Engineer: This site on the flagellar protein FlgN mixes greasy side chains, charged ones and exposed backbone where a helix runs into a loop. How does a nanobody cover the hydrophobic parts while satisfying the polar groups among them?

The target sequence is: MSPEEKAFSVAVDNYETLLQSETQAIVSVELDKLENIIQEKDQVLASVVEARAKLLVDPRDIPELGVTLDRILKIQTRNSQTLTNLIAQNPQDKGDSTTEETSRIRKIRTAYSSQFQSEGKRFKV

The starting nanobody is: QVQLQESGGGLVAAGGSLRLSCAASGNTFNITKTGWYRQAPGKERELVASITSDGSTNYADSVKGRFTISRDNAKNTVYLAMASLKPEDTAVYYCAALVLDPGAPPNNIWGRKNYWGQGTQVTVSS

In silico complex, binder last:
């Protein structure tokens, strides 16, 4: 396995680990973690794209990596859908709660909407 | 969209030289990297050398100082000059190219395509 193949595999594994953390943060409604994950995700995804740009073999021909990439696509879709549902259900059922919490959820919605579109463009077949 | 054709392989005595050519045709202006892999029977393929569109080169340690990769943009051809050949250099040599799809954002991992030639045999006799 060439150095470029190894570097790409490591970058992809790091991205999958972050997506798994994102799933947990969404399910647990951990807003601090979600905000941190937004920033981390952009950096990690950029590293995957950079490693892809150096790769002279099709990523799906690297052993086991095709399965990992397919799994990542499913996690991305699930996380985007789950977060969208969470945000859609939140603001008015708790309308007399803190304005600060509502504002924070709105900021997360805006940041993640842009990030999920960018993520889809970077990783979608 | 891109076709790669290798040539220049053959039988050569140890210590000899060969130059492999990889001619690219089709939609070639989006090639961002070209390189040479080799595969001996029963062994994993090995990246031997690569050259980017901006001219940066890389070599496997096993060939440094003996092999030189170069490019002639006018002919859309990448060369591998092989000198001081050894029997362990015996393999099928494949040209590979990395192409950015027209219209795909450069930051999309699926907006790039990989192409391979059919391979050319190099046999170094002891």
């Amino acid at each position: 396995m060439s150095p470029e193949e190894k570097a790409f595999s490591v970058a992809v594994d790091n991205y999958e680990t972050l997506l798994q953390s994102e799933t947990q943060a969404i399910v647990s409604v951990e807003l601090d973690k979600l905000e941190n994950i937004i920033q981390e995700k952009d950096q990690v995804l950029a590293s995957v794209v950079e490693a892809r740009a150096k790769l002279l073999v099709d990523p799906r021909d690297i052993p086991e990596l095709g399965v990992t990439l397919d799994r990542i696509l499913k996690i991305q879709t699930r996380n985007s859908q789950t977060l969208t549902n969470l945000i859609a259900q939140n603001p008015q059922d708790k309308g007399d709660s803190t304005t600060e919490e509502t504002s924070r959820i709105r900021k997360i919605r805006t940041a993640y909407s842009s990030q999920f579109q960018s993520e889809g463009k970077r990783f979608k077949v | 969209q891109v076709q790669l054709q290798e040539s220049g392989g053959g039988l050569v005595a140890a210590g000899g030289s060969l130059r492999l050519s990889c001619a690219a045709s089709g939609n070639t202006f989006n090639i961002t990297k070209t390189g040479w892999y080799r595969q001996a029977p029963g062994k994993e393929r090995e990246l031997v050398a690569s050259i980017t569109s901006d001219g940066s080169t890389n070599y496997a340690d096993s060939v440094k100082g003996r092999f030189t990769i170069s490019r002639d943009n006018a002919k859309n051809t990448v060369y591998l000059a092989m000198a001081s050949l050894k029997p362990e250099d015996t393999a099928v040599y494949y040209c590979a190219a990395l192409v950015l799809d027209p219209g795909a954002p450069p930051n999309n991992i699926w907006g790039r395509k990989n192409y391979w030639g059919q391979g050319t045999q190099v046999t170094v006799s002891s």

Analyst: Nothing here is measured in a lab: the structures are computed, and each outcome is a model's judgement of the interface. Numbering is sequential along each chain, without an antibody scheme. Initially, the binder's CDR3 lies against target V49, R52, A53 and residues 121 to 125, while binder K33, Y37, A96 and N114 gather around the loop containing target L56. Each design is compared with the incumbent, the best so far.

Engineer: What does L98V/N108S, both in CDR3, do?

Analyst: It ranks far lower. Binder L98 rests on target A53, and N108 hydrogen-bonds to the backbone of target K121. Shortening both might loosen CDR3, but the model cannot place this variant reliably, so the cause is uncertain.

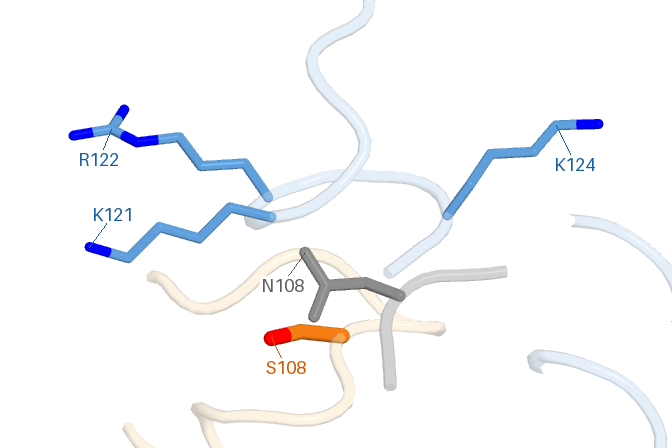
N108S near target K121, R122 and K124, with the old side chain gray, the new one orange and target residues blue. These views use one predicted model apiece and draw its polar contacts as dashes; the discussion ignores those that don't recur across predictions.

Engineer: And G35S in CDR1 with N107D in CDR3?

Analyst: Predicted binding is much weaker, with no dependable bound structure. Binder G35 only grazes target L56, and N107 brushes V49 and R122. Serine may crowd a spot where glycine fits, though such faint contacts explain little.

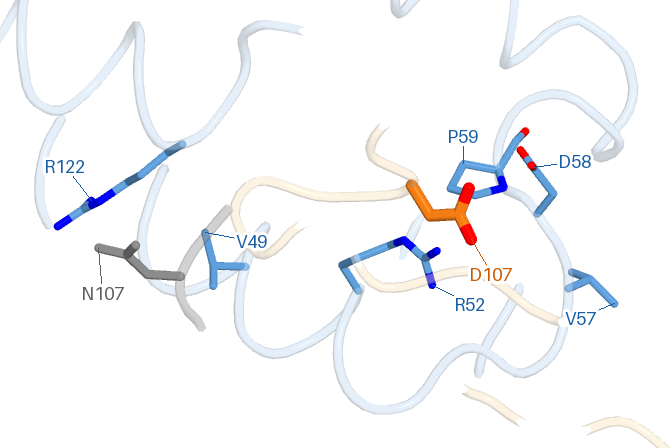
N107D laid onto the earlier pose, near target V49, R52 and R122.

Engineer: How about N108S/I109L in CDR3?

Analyst: The pair is predicted to be neutral, so the incumbent stays. Binder S108 gives up the bond to target K121 and leans on R122. L109 touches V48 instead of V49, while keeping isoleucine's contacts with R52 and F123 and its backbone bonds to R52 and R122. That conserved arrangement may explain the tolerance.

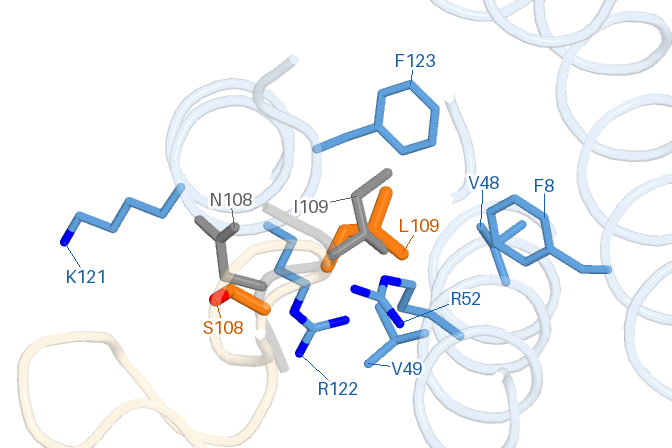
N108S/I109L with target V48, V49, R52, K121, R122 and F123.

Engineer: What about K33E in CDR1 with N108W?

Analyst: That ranks far lower, and its placement is unresolved. Glutamate cannot donate the hydrogen bond that binder K33 gives to the backbone of target K54, and tryptophan puts a bulky ring where asparagine meets K121. Either could be responsible.

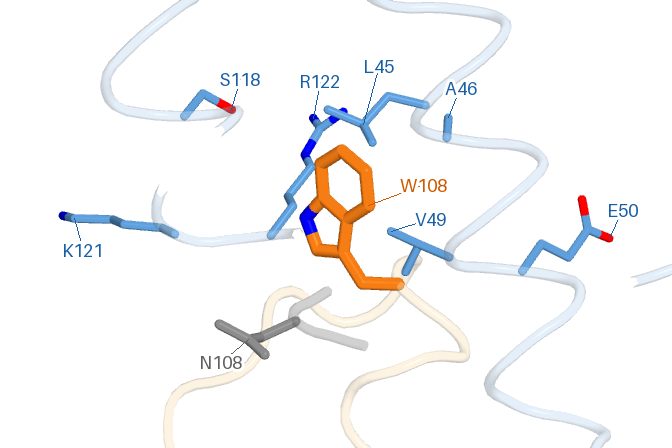
N108W laid onto the earlier pose, near target V49, S118, K121 and R122.

Engineer: What happens with two lysines in CDR3, N108K/N114K?

Analyst: They are predicted to be strongly deleterious, leaving no credible complex. Binder N114 hydrogen-bonds to target R52 and the backbone of L55 and L56. A compact amide can both donate and accept, whereas lysine only donates. Both lysines would also bring positive charge toward basic target residues.

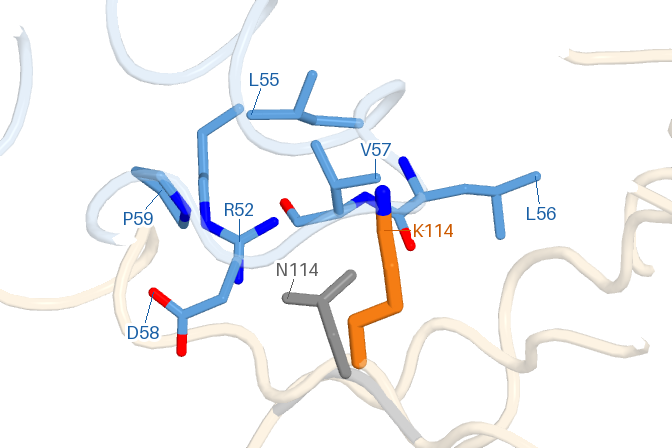
N114K laid onto the earlier pose, beside target R52 and L55 through P59.

Engineer: And I109L/R112Y, also in CDR3?

Analyst: This ranks higher and becomes the incumbent. Binder L109 adds contacts with target F8, V48 and R122, though its backbone bonds go. Y112 keeps arginine's backbone bond to R52 and contact with A53, and now lies against R52 too. Elsewhere, binder L98 gains target L55, while W110 leaves R60 and L69. Replacing a positive charge beside R52 with a ring plausibly helps, but neither substitution is tested alone.

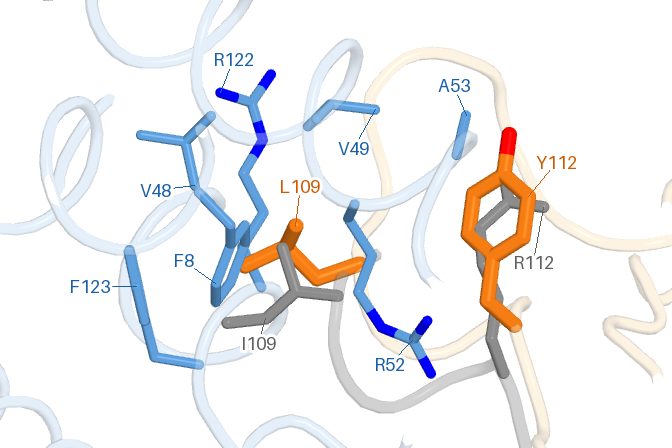
I109L/R112Y with target F8, V48, V49, R52, A53, R122 and F123.

Engineer: On that background, what does N58S in CDR2 do with L98V?

Analyst: Predicted binding is stronger, and both substitutions carry forward. Binder S58 drops a marginal contact with target E4. V98 keeps A53 and L55 but releases K54, which binder K33 now lies against, while T32 gains packing and a hydrogen bond at A53. Binder Y37, L47 and L109 lose contacts with target E5, S2 and V49, respectively. A smaller residue at 98 may let CDR1 settle closer, although L98V also belongs to the earlier, much weaker-ranked pair, so context seems to matter.

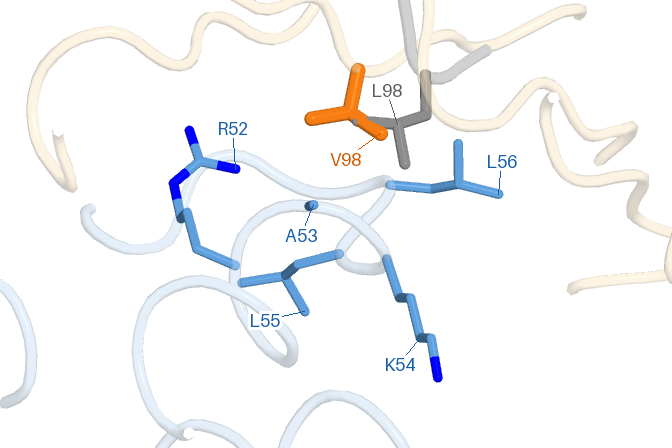
L98V beside target R52 through L56.

Engineer: What does K33V/N107G do?

Analyst: It ranks lower. In the incumbent, binder K33 forms a salt bridge with target E4 and bonds to the backbone of K54. Valine still touches K54 and L56 but makes neither polar link. Position 107 stays peripheral, and binder W110 loses target I72 and L73. New contacts, including binder S58 bonding to E4, apparently fail to compensate.

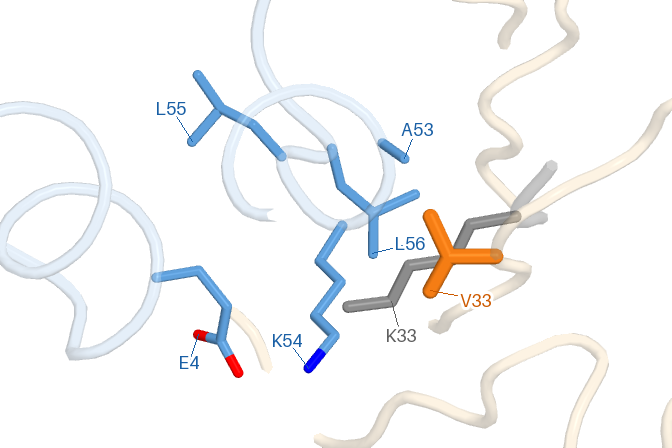
K33V with target E4 and A53 through L56.

Engineer: And K33V/N108S?

Analyst: Predicted binding is weaker. Binder V33 again lacks the links to target E4 and K54. S108 makes no lasting contact, whereas N108 bonds to the backbone of target R122 in the incumbent. Binder W110 and N114 also lose I72 and V57, respectively. Two declines sharing K33V suggest that lysine's charged tip matters, without isolating it.

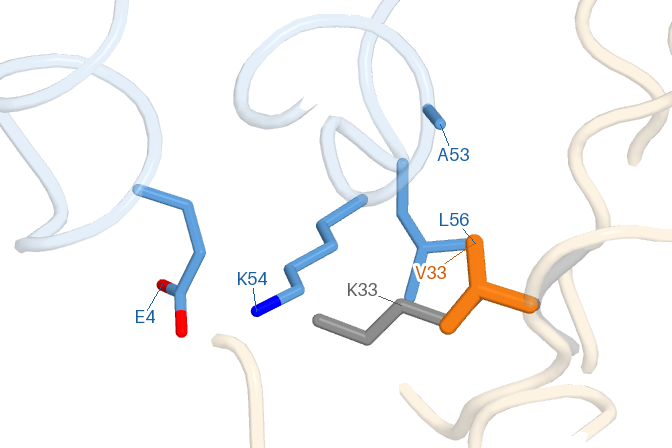
K33V near target E4, A53, K54 and L56.

Engineer: How does K33H/Y112Q fare?

Analyst: It ranks far lower, with no trustworthy arrangement of the chains. Histidine is shorter than lysine and mostly uncharged, so it is probably a poor partner for target E4. Glutamine also removes the ring that binder Y112 spreads over V49, R52 and A53.

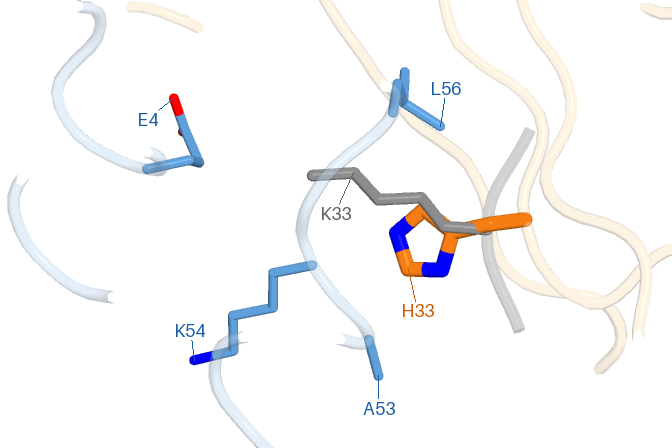
K33H near target E4, A53, K54 and L56.

Engineer: What about D101Y/N107D in CDR3?

Analyst: The pair is predicted to be deleterious. Binder position 101 has no persistent target contact with either side chain, and D107 merely skims V49 and R122. Binder T32 loses its packing against A53, and W110 loses I72 and L73. The effect may be indirect, through the shape of CDR3.

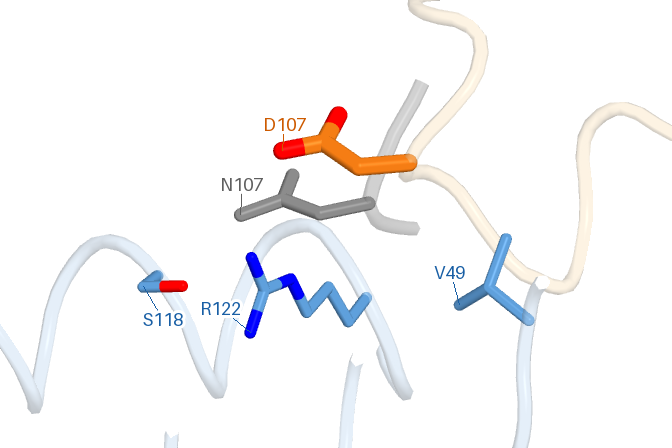
N107D with target V49, S118 and R122.

Engineer: And T34D in CDR1 with N114L?

Analyst: Predicted binding is far weaker, and the model finds no convincing fit. Leucine is close to asparagine in size but cannot make its side-chain hydrogen bonds to target R52, L55 and L56. Aspartate meanwhile puts a charge at binder position 34, on the fringe of hydrophobic L56.

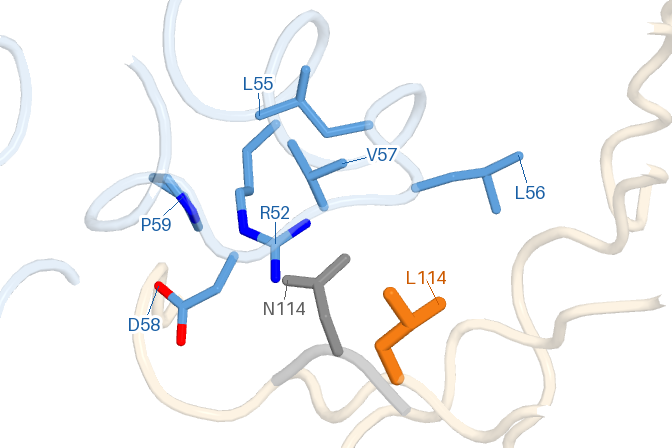
N114L beside target R52 and L55 through P59.

Engineer: What do the CDR1 neighbours T34I/G35V do?

Analyst: They rank far lower, with no reliable docking. Both original residues make only glancing contact with target L56, so lost contacts explain little. The added bulk might crowd that leucine or disturb the nanobody's own packing.

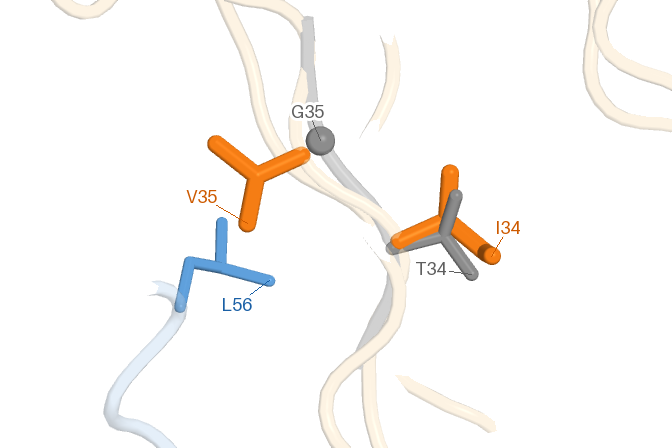
T34I/G35V laid onto the earlier pose, near target L56.

Engineer: How about G35K/L109F?

Analyst: This is predicted to be strongly deleterious, and the binding geometry is uncertain. Binder L109 fits against target F8, V48 and R52, where a rigid ring may be too large. Lysine also puts a long, charged chain near L56, so phenylalanine cannot be singled out.

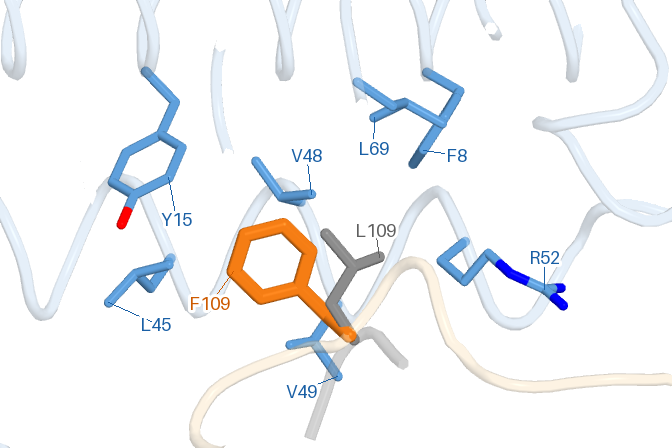
L109F among target F8, L45, V48, V49 and R52.

Engineer: What happens with T32N in CDR1 and N114P?

Analyst: The design ranks much lower and yields no well-defined complex. Binder T32 both touches target A53 and bonds to its backbone, a fit asparagine may not reproduce. Proline removes the amide that N114 offers R52 and the target loop, and it constrains the binder's backbone.

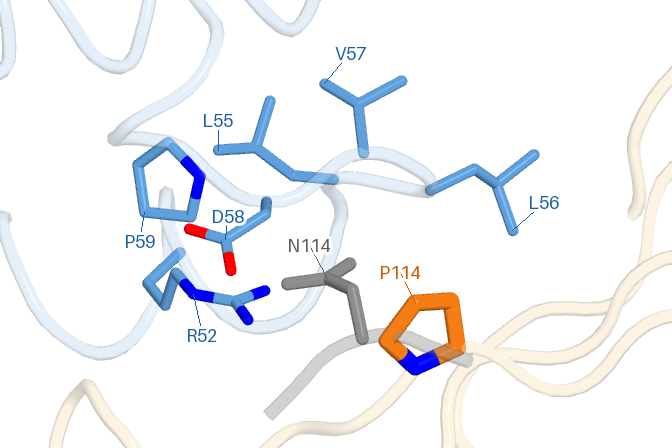
N114P beside target R52 and L55 through P59.

Engineer: And N107D/N114F?

Analyst: Predicted binding is much weaker. Binder D107 gains a salt bridge with target R122, and F114 lies against R52, L56, V57 and D58, but asparagine's hydrogen bonds vanish. The nanobody shifts, with T32 leaving A53 and K33 losing its salt bridge to E4. New packing by V98 and L109 does not rescue it, which suggests that N114's bonds help hold the alignment.

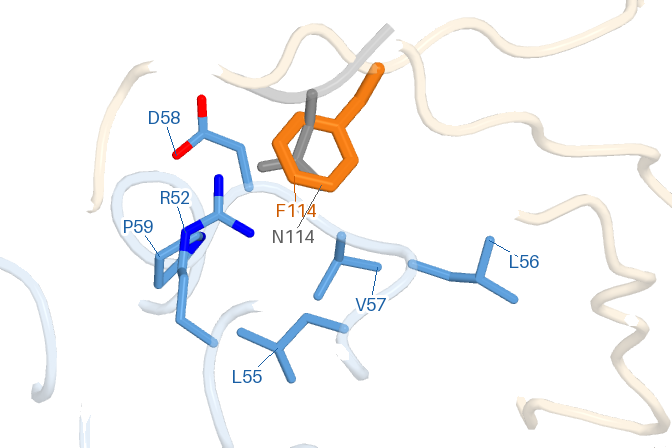
N114F with target R52 and L55 through P59.

Engineer: What does A96N/D101Y in CDR3 do?

Analyst: It ranks far lower, with no secure placement. Binder A96 sets a methyl group against target L56, where a larger, polar amide may fit poorly. D101 has no stable target contact, but D101Y is also in another lower-ranking design and may contribute.

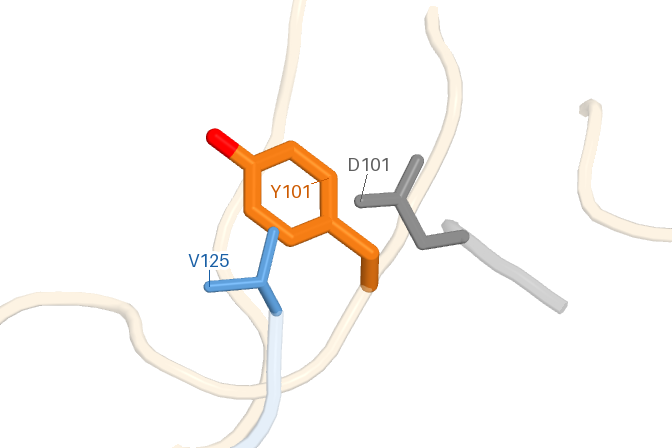
D101Y laid onto the earlier pose, with target V125.

Engineer: Which design is best overall?

Analyst: The one carrying N58S/L98V/I109L/R112Y. It ranks higher than the start, and its predicted interface is moderately confident.

Its sequence is: QVQLQESGGGLVAAGGSLRLSCAASGNTFNITKTGWYRQAPGKERELVASITSDGSTSYADSVKGRFTISRDNAKNTVYLAMASLKPEDTAVYYCAAVVLDPGAPPNNLWGYKNYWGQGTQVTVSS

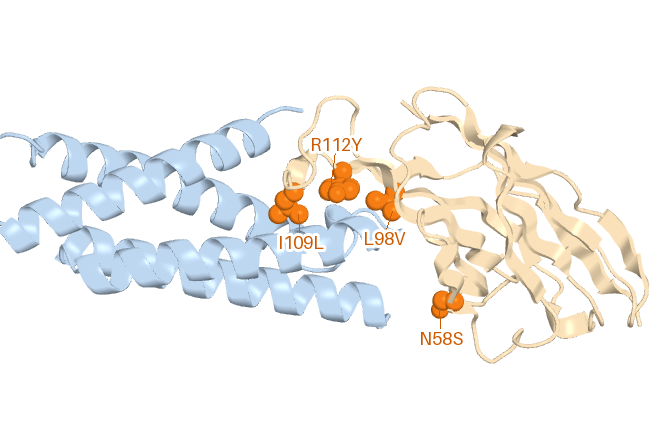
The whole final complex, with the target pale blue, the binder pale orange and side chains that differ from the start as orange spheres.

Engineer: So what does this target want from a binder?

Analyst: The predictions favor hydrophobic cover with precisely placed polar groups, though paired substitutions make each preference an inference. Binder N114 supplies a compact amide for target R52 and the L55 and L56 backbone. K33 supplies a long, positive side chain for E4 and the K54 backbone, while T32 and N108 bond to the backbone of A53 and R122, respectively.

For packing, they favor leucine at binder 109 against target F8 and V48, tyrosine at 112 over V49, R52 and A53, and valine at 98, alongside serine at 58. Binder W110, never varied, covers target I72, L73 and Q76, while Y37 and little A96 meet L56.

They argue against replacing binder N114 or K33, adding any side chain at G35, or putting bulk or charge into the positions bordering target L56. Even D101 and N107, with little target contact, should not be assumed free to change.